# Designing a minibinder for Replication factor A protein 3

The target is Replication factor A protein 3 from Mucoromycotina.

Target sequence: MEKPTPRINSGLRQKYIDKTVRLTGKVVSFTGESALVESSDGGQIIIKTNRDTTWGTSYVELIGRVEKDFTFTEFSSINLGENIDLKLVDKVVEYGQKYPDLFE

Starting binder sequence: MTRKEAIRYIIDQAAHVYIASGGNEIEATEEVKDWLVERYGVSEEKAIKFTKSAFNLFRDGKIKPLKKDLKELLEEMR

Modelled complex:
Amino acid sequence: MEKPTPRINSGLRQKYIDKTVRLTGKVVSFTGESALVESSDGGQIIIKTNRDTTWGTSYVELIGRVEKDFTFTEFSSINLGENIDLKLVDKVVEYGQKYPDLFE
Amino acid sequence: MTRKEAIRYIIDQAAHVYIASGGNEIEATEEVKDWLVERYGVSEEKAIKFTKSAFNLFRDGKIKPLKKDLKELLEEMR
């Protein structure tokens, strides 16, 4: 049975290089094959989008891999709508790191 | 699914619902409660207590009430 994919922010990328993770953020721009997403800690991440990715809302949740150059390769995404509190998301990320027994 | 895997899914679902609600705890509590009752057949009372404790962890880092309420919820899932 697979455990839930860890939730990270931009500051945690070093810890999760080459790992599959979950990233919640606000879409800043989208240019076809790449995008810029503001993560829950305010850091902006370059996303290498899936060929068929179309984001219909400002906030998305991404599952993907952190690359050695700190870009993020998207595997899948979920539209989260317009009413997301990134500070709350960052708290969830923070407590997931503090209490890994409950999240990983 | 192991007990440890079940714990991780339950906590992750609570986190997901809370995030997706934009922090609307009234609506989020109802949604997590309904999911727990439907999926695991637990009482509404224990599902609500667990859910509120999980949200308190996410907001304030309060781990001890969550561990207690999670233990009681898991006893109903057998």

All structures and effects on binding described here are computer predictions, not measurements.

## Mutant 1

In the binder, Arg8 on helix 1 touches target Lys3, Pro4 and Glu104, hydrogen-bonding to the Glu104 backbone, while Leu57 on helix 3 meets target Tyr99. What does Arg8→Lys/Leu57→Tyr do?

The pair is expected to hurt, so the starting design remains the incumbent, the best so far. Tyr57 adds target Tyr95 and Phe103, with a hydrogen bond to the Tyr95 backbone, but Lys8 keeps only Pro4. Either edit could be responsible.

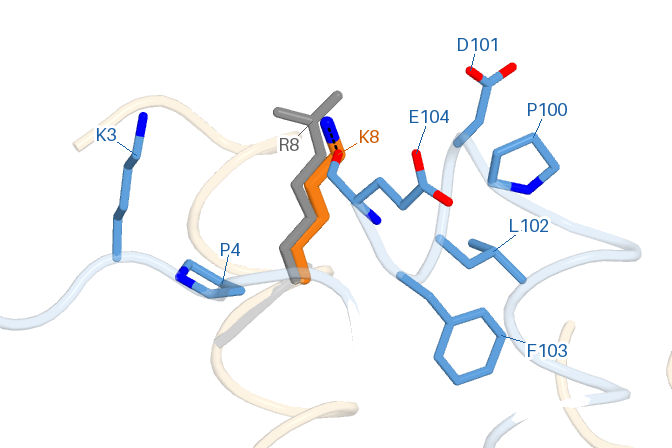
Arg8→Lys, with the old side chain gray, the new one orange and target residues, including Lys3, Pro4 and Glu104, blue. These views use one predicted model apiece and draw its polar contacts as dashes; a bond that most other predictions lack is treated as absent in the text.

## Mutant 2

On binder helix 1, Glu5 grazes target Met1, and Ile19 rests against target Val89 and Val92. How does Glu5→Val/Ile19→Tyr fare?

It is expected to hurt badly, and the binder can no longer be placed reliably. Tyrosine may be too bulky for the site beside the valines, though its effect is not isolated.

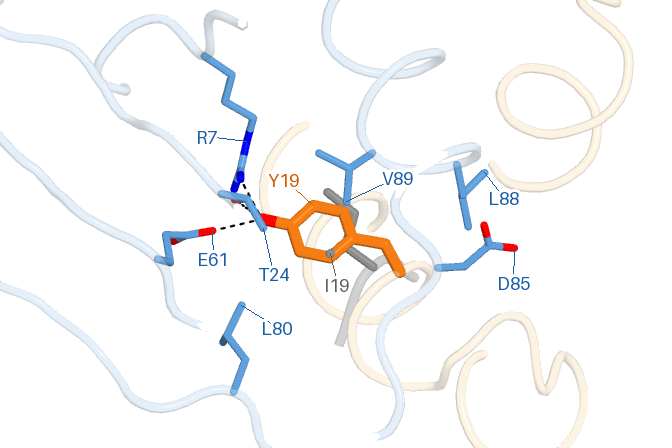
Ile19→Tyr near target Arg7, Leu88 and Val89.

## Mutant 3

Lys46, on binder helix 3, makes no lasting contact with the target. Does Lys46→Asp matter?

This edit alone is expected to hurt greatly, leaving no dependable model of the complex. Contacts do not explain why. Aspartate reverses the charge and suits helices poorly, so it might disturb the binder's own fold.

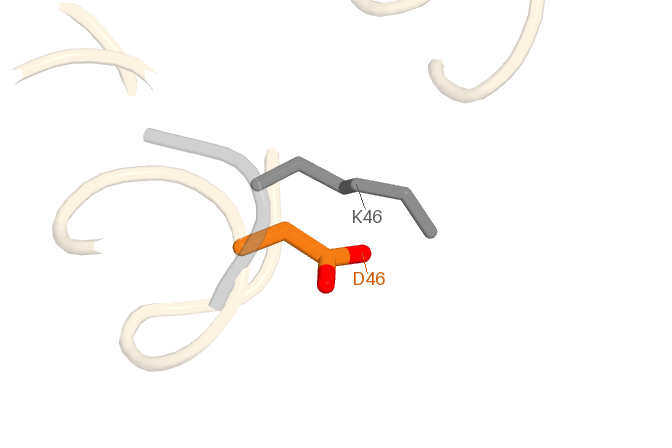
Lys46→Asp, overlaid on the earlier design's pose, with no target residue close enough to draw.

## Mutant 4

Tyr9 on binder helix 1 touches target Met1, and binder Leu57 reaches only target Tyr99. What follows from Tyr9→Met/Leu57→Phe?

Together they are expected to help, and both enter the incumbent. Met9 has no stable partner, whereas Phe57 lies among target Tyr95, Tyr99, Leu102 and Phe103. A flat, nonpolar ring plausibly suits this aromatic patch, although Met9 may also contribute.

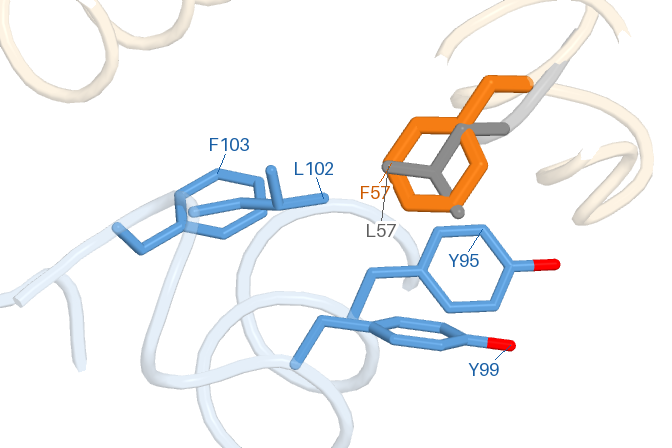
Leu57→Phe beside target Tyr95, Tyr99, Leu102 and Phe103.

## Mutant 5

Binder Arg8 spans target Lys3, Pro4 and Glu104, and Phe58 on helix 3 meets target Val92 and Phe103. What happens with Arg8→Phe/Phe58→Gln?

Little change is expected, and the incumbent stays. Phe8 contacts target Pro4, Thr5 and Phe103, while Gln58 keeps only Val92. Binder Asp12 loses Pro4, and binder Gly61 loses its backbone hydrogen bond to target Tyr95. The new packing may offset these losses.

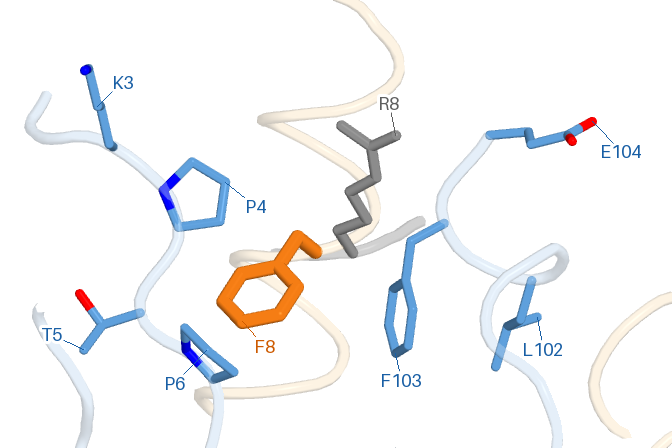
Arg8→Phe near target Pro4, Thr5 and Phe103.

## Mutant 6

The incumbent's Glu5 has no regular target partner, while its Phe58 covers target Val92 and Phe103. Is Glu5→Ile/Phe58→Val a gain or a loss?

This mutant is expected to hurt. Ile5 picks up target Met1 and binder Ala15 meets Val92, but Val58 touches only target Leu88. A short, branched valine may fit this helical site poorly, though Ile5 could share the blame.

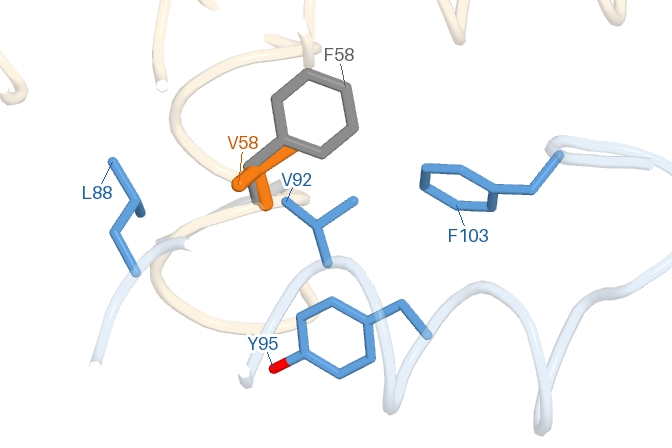
Phe58→Val with target Leu88, Val92 and Phe103.

## Mutant 7

Binder Ile19 sits on target Val89 and Val92, and binder Phe57 occupies the aromatic patch. What comes of Ile19→Arg/Phe57→Thr?

The combination is expected to hurt severely, and no trustworthy bound arrangement emerges. A likely reason is that both hydrophobic sites suffer at once, one receiving a charge and the other a small polar group.

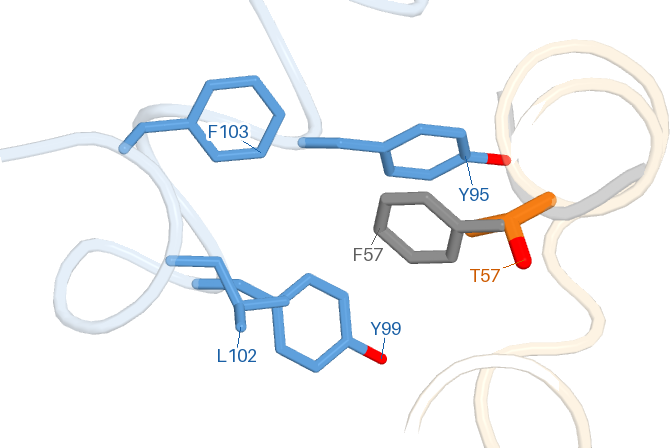
Phe57→Thr, overlaid on the earlier design's pose, near target Tyr95, Tyr99, Leu102 and Phe103.

## Mutant 8

On binder helix 1, Lys4 has no persistent contact, and Arg8 touches target Lys3, Pro4 and Glu104. How does the charge reversal Lys4→Glu/Arg8→Glu turn out?

It is expected to hurt a great deal. Glu8 forms a salt bridge with target Lys3 but loses Glu104. Both glutamates touch target Phe103, which binder Phe57 and Phe58 give up. Negative charge may be unwelcome beside the target's acidic, partly hydrophobic tail.

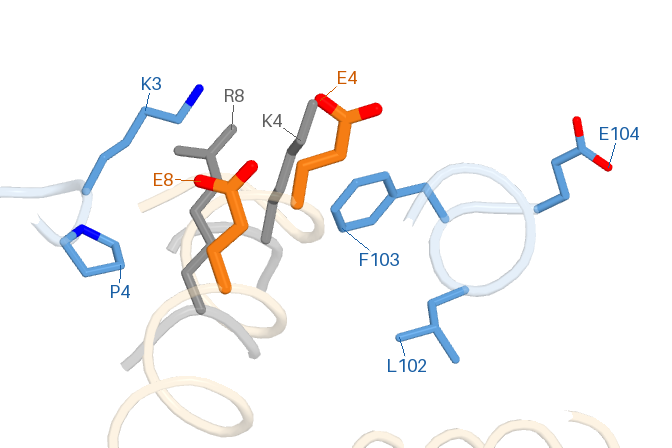
Lys4→Glu/Arg8→Glu near target Lys3, Phe103 and Glu104.

## Mutant 9

Binder Phe57 contacts target Tyr95, Tyr99, Leu102 and Phe103. What does Phe57→Val do by itself?

Valine is expected to hurt sharply. It retains only Tyr95, although binder Ile11 gains Leu102. Because the edit stands alone, it suggests that being hydrophobic is not enough here: the side chain also needs the size to span the patch.

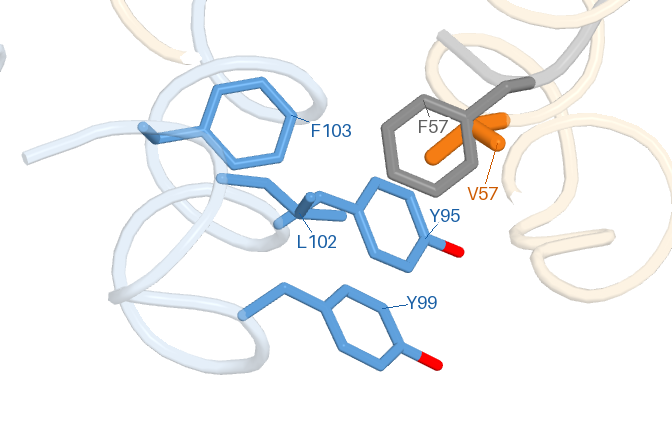
Phe57→Val beside target Tyr95, Tyr99, Leu102 and Phe103.

## Mutant 10

Binder Glu5 still lacks a steady partner, and Phe58 still meets target Val92 and Phe103. How about Glu5→Leu/Phe58→His?

These edits are expected to help, and they join Met9 and Phe57 in the incumbent. Leu5 lies against target Met1 and Glu2, while His58 keeps Val92. Binder Arg8, Ile11 and Arg59 gain target Phe103, Leu102 and Leu88, respectively. Neither Phe57 nor His58 now reaches Phe103, and binder Gly61 loses its bond to target Tyr95. Broader packing may explain the gain, but neither edit can claim it alone.

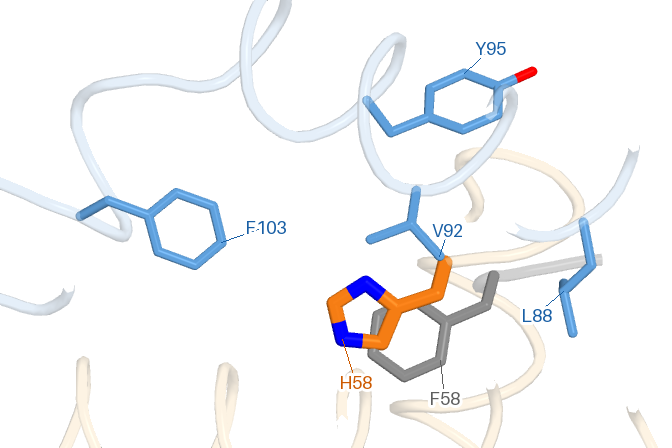
Phe58→His with target Leu88, Val92 and Phe103.

## Mutant 11

Along binder helix 1, Ile11 nestles against target Leu102 and Phe103, and Ala20 brushes target Ile84. What is the effect of Ile11→Tyr/Ala20→Thr?

The mutant is expected to hurt considerably. Tyr11 keeps only Leu102, and Thr20 merely skims target Leu80 and Ile84. Binder Arg8 loses target Glu104, and Phe57 loses Leu102, so the larger tyrosine may be displacing the target's tail.

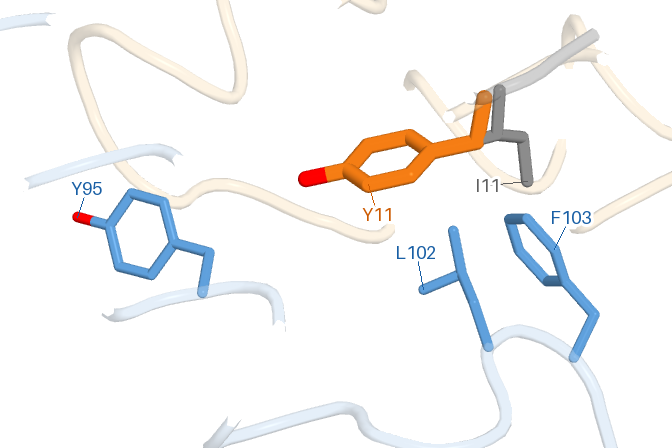
Ile11→Tyr near target Tyr95, Leu102 and Phe103.

## Mutant 12

Tyr18 on binder helix 1 leans on target Leu88, while Phe57 touches target Tyr95, Tyr99 and Leu102. Where does Tyr18→Met/Phe57→Leu lead?

Replacing both rings is expected to hurt. Met18 preserves the Leu88 contact, but Leu57 trades Tyr99 and Leu102 for target Phe103, and the backbone of binder Asp60 loses its hydrogen bond to Tyr95. Poorer coverage of the aromatic patch is a plausible cause.

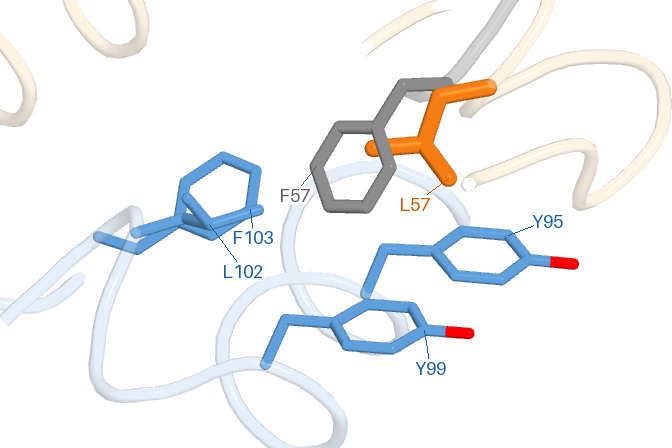
Phe57→Leu beside target Tyr95, Tyr99, Leu102 and Phe103.

## Mutant 13

Binder Met9 only grazes target Pro4, and Arg59 on helix 3 lies against target Leu88. What does Met9→Ile/Arg59→Tyr bring?

It is expected to hurt badly. Ile9 has no lasting contact, Tyr59 only brushes target Leu88 and Tyr95, and binder Arg8 loses target Phe103 and Glu104. Long, flexible side chains may fit these sites more easily, though the two effects cannot be separated.

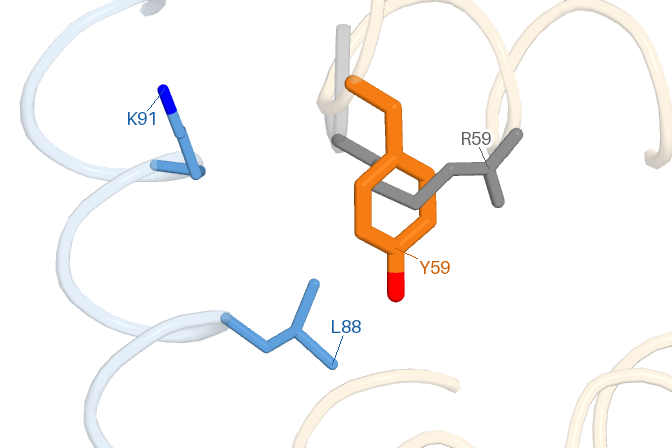
Arg59→Tyr near target Leu88 and Lys91.

## Mutant 14

In the incumbent, Lys4 hydrogen-bonds to the backbone of target Glu104, and Leu5 touches target Met1 and Glu2. Does Lys4→Arg/Leu5→Phe shift the balance?

No real difference is expected, so neither edit is kept. Arg4 gives up Glu104 and just reaches target Asp101, while Phe5 meets target Glu2 and Lys3. Binder Met9 gains target Pro4 and Phe57 regains target Phe103, perhaps compensating for the lost bond.

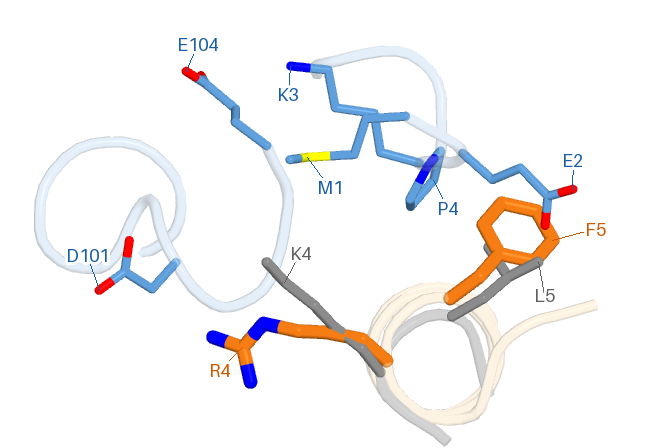
Lys4→Arg/Leu5→Phe with target Met1, Glu2, Lys3, Asp101 and Glu104.

## Mutant 15

Binder Phe57 covers target Tyr95, Tyr99 and Leu102, and His58 touches target Val92. What if Phe57→Leu/His58→Phe restores the starting residues?

Going back is expected to hurt. Phe58 recovers target Phe103, but Leu57 holds only Tyr99, and binder Ile11, Arg59 and Asp60 lose target Leu102, Leu88 and Tyr95, respectively. The ring seems more useful at position 57 than at 58.

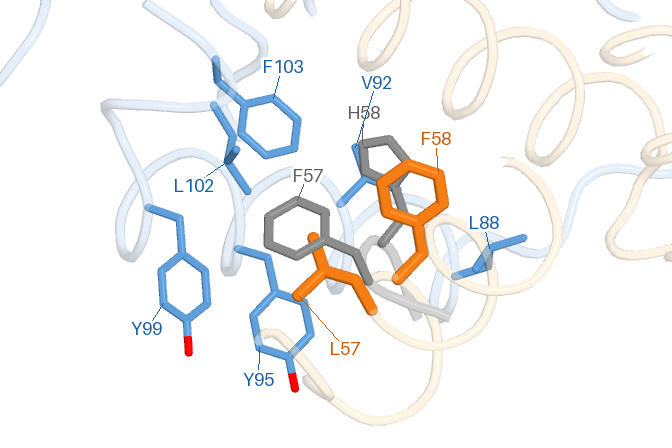
Phe57→Leu/His58→Phe near target Val92, Tyr95, Tyr99 and Phe103.

## Mutant 16

Ser21 on binder helix 1 makes glancing contact with target Asn83. What does the larger side chain of Ser21→Tyr do?

The edit is expected to be roughly neutral, and the incumbent stands. Tyr21 also only grazes Asn83. Elsewhere, binder Phe57 and His58 gain target Phe103, while Arg8 and Ile63 lose target Lys3 and Leu102, respectively. Position 21 is probably too peripheral for this added bulk to matter.

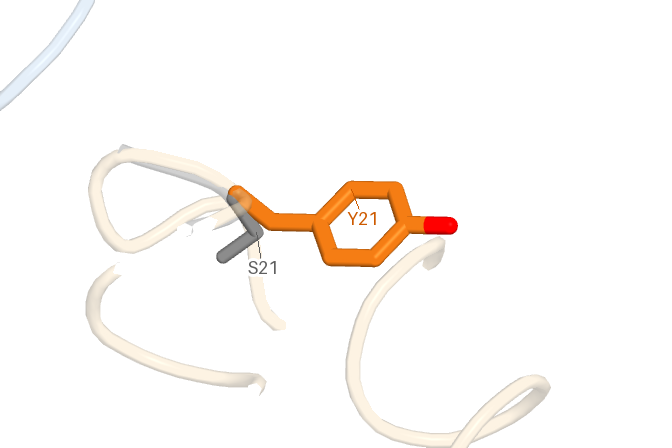
Ser21→Tyr, with no target residue near enough to be shown.

## Mutant 17

Binder Ile19 contacts target Val89 and Val92, and Arg59 contacts target Leu88. How does Ile19→Met/Arg59→Gln compare?

This pair is expected to hurt greatly. Met19 keeps both valines and adds target Arg7, whereas Gln59 only skims target Leu88, Lys91 and Tyr95. Isoleucine's shape or arginine's reach may matter, but the contacts do not account for so large a loss.

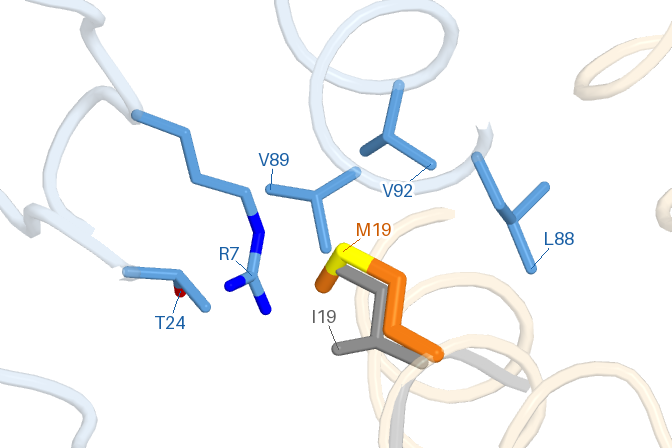
Ile19→Met beside target Arg7, Val89 and Val92.

## Mutant 18

Asp12 on binder helix 1 touches target Pro4 and forms salt bridges with target Arg7 and Arg22, while His58 meets target Val92. What results from Asp12→Tyr/His58→Val?

The edits are expected to hurt severely. Tyr12 keeps Pro4 and hydrogen-bonds to target Arg22 and the Thr5 backbone, but the salt bridges vanish. Val58 retains Val92. Neutral hydrogen bonds probably replace charge pairing poorly, although Val58 also appears in an earlier losing mutant and may add to the cost.

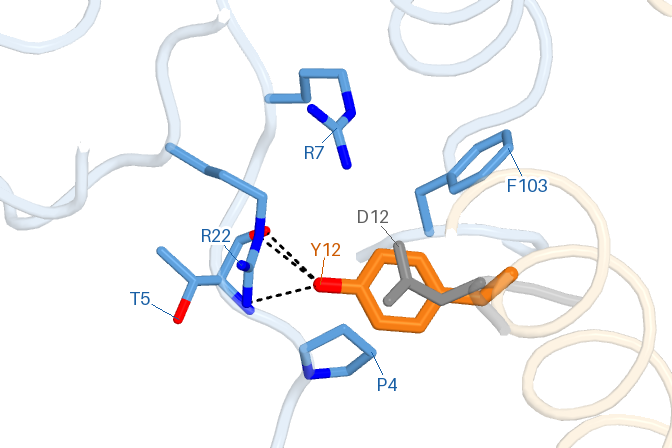
Asp12→Tyr with target Pro4, Thr5, Arg7 and Arg22.

## Mutant 19

Binder Arg8 now touches target Lys3, Pro4, Leu102, Phe103 and Glu104, hydrogen-bonding to the backbones of Phe103 and Glu104. What happens with Arg8→Pro?

Proline is expected to help, and this mutant becomes the incumbent. Pro8 keeps just Pro4 and Phe103, but neighbouring Met9 now settles against target Glu2, Lys3 and Pro4. Proline often disrupts helices, yet here its compact ring may let the target's N-terminal loop fit more closely against helix 1.

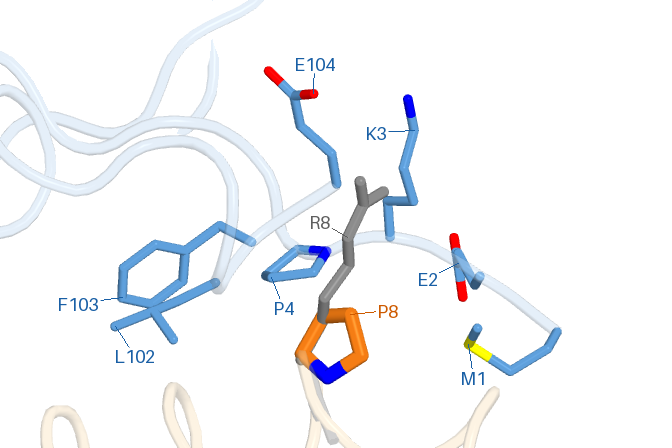
Arg8→Pro near target Glu2, Lys3, Pro4 and Phe103.

## What the target wants from a binder

The best design is mutant 19, which carries Glu5→Leu/Arg8→Pro/Tyr9→Met/Leu57→Phe/Phe58→His. Relative to the start, these edits together are expected to help greatly, and the interface is modelled with confidence.

Final binder sequence: MTRKLAIPMIIDQAAHVYIASGGNEIEATEEVKDWLVERYGVSEEKAIKFTKSAFNFHRDGKIKPLKKDLKELLEEMR

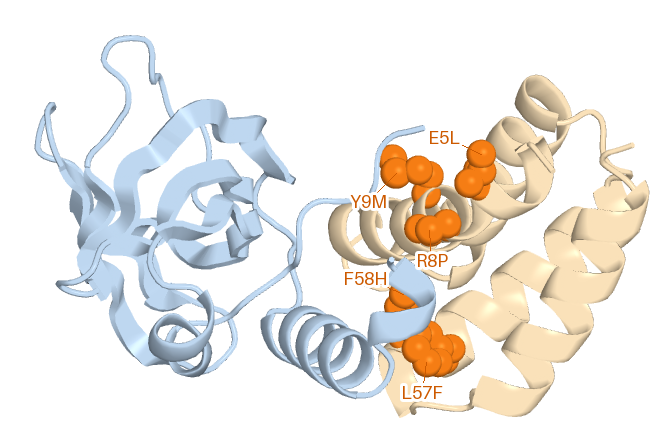
The final complex, with the target pale blue, the binder pale orange and side chains that differ from the start as orange spheres.

The predictions favor a mostly hydrophobic face built from binder helices 1 and 3. Its best-supported feature is Phe57, against target Tyr95, Tyr99 and Leu102. Binder Ile11 covers target Leu102 and Phe103, Ile19 covers target Val89 and Val92, and Tyr18 and Arg59 meet target Leu88. Beside this face, the binder's acidic Asp12 pairs with target Arg7 and Arg22. Apart from Phe57, these preferences rest on paired edits. Binder Asp60 and Ile63 also contact the aromatic patch but are untested.

Near the target's N-terminus, the predictions favor nonpolar packing by binder Leu5, Pro8 and Met9, even at the cost of arginine's hydrogen bonds. Binder position 58 appears to accept histidine or glutamine against target Val92.

They disfavor smaller side chains at binder position 57 and aspartate at 46, even though that site lies outside the interface. With less certainty about the individual edits, they also argue against losing the acid at 12, placing tyrosine at 11, replacing Ile19 or Arg59, using valine at 58, and putting glutamates at 4 and 8.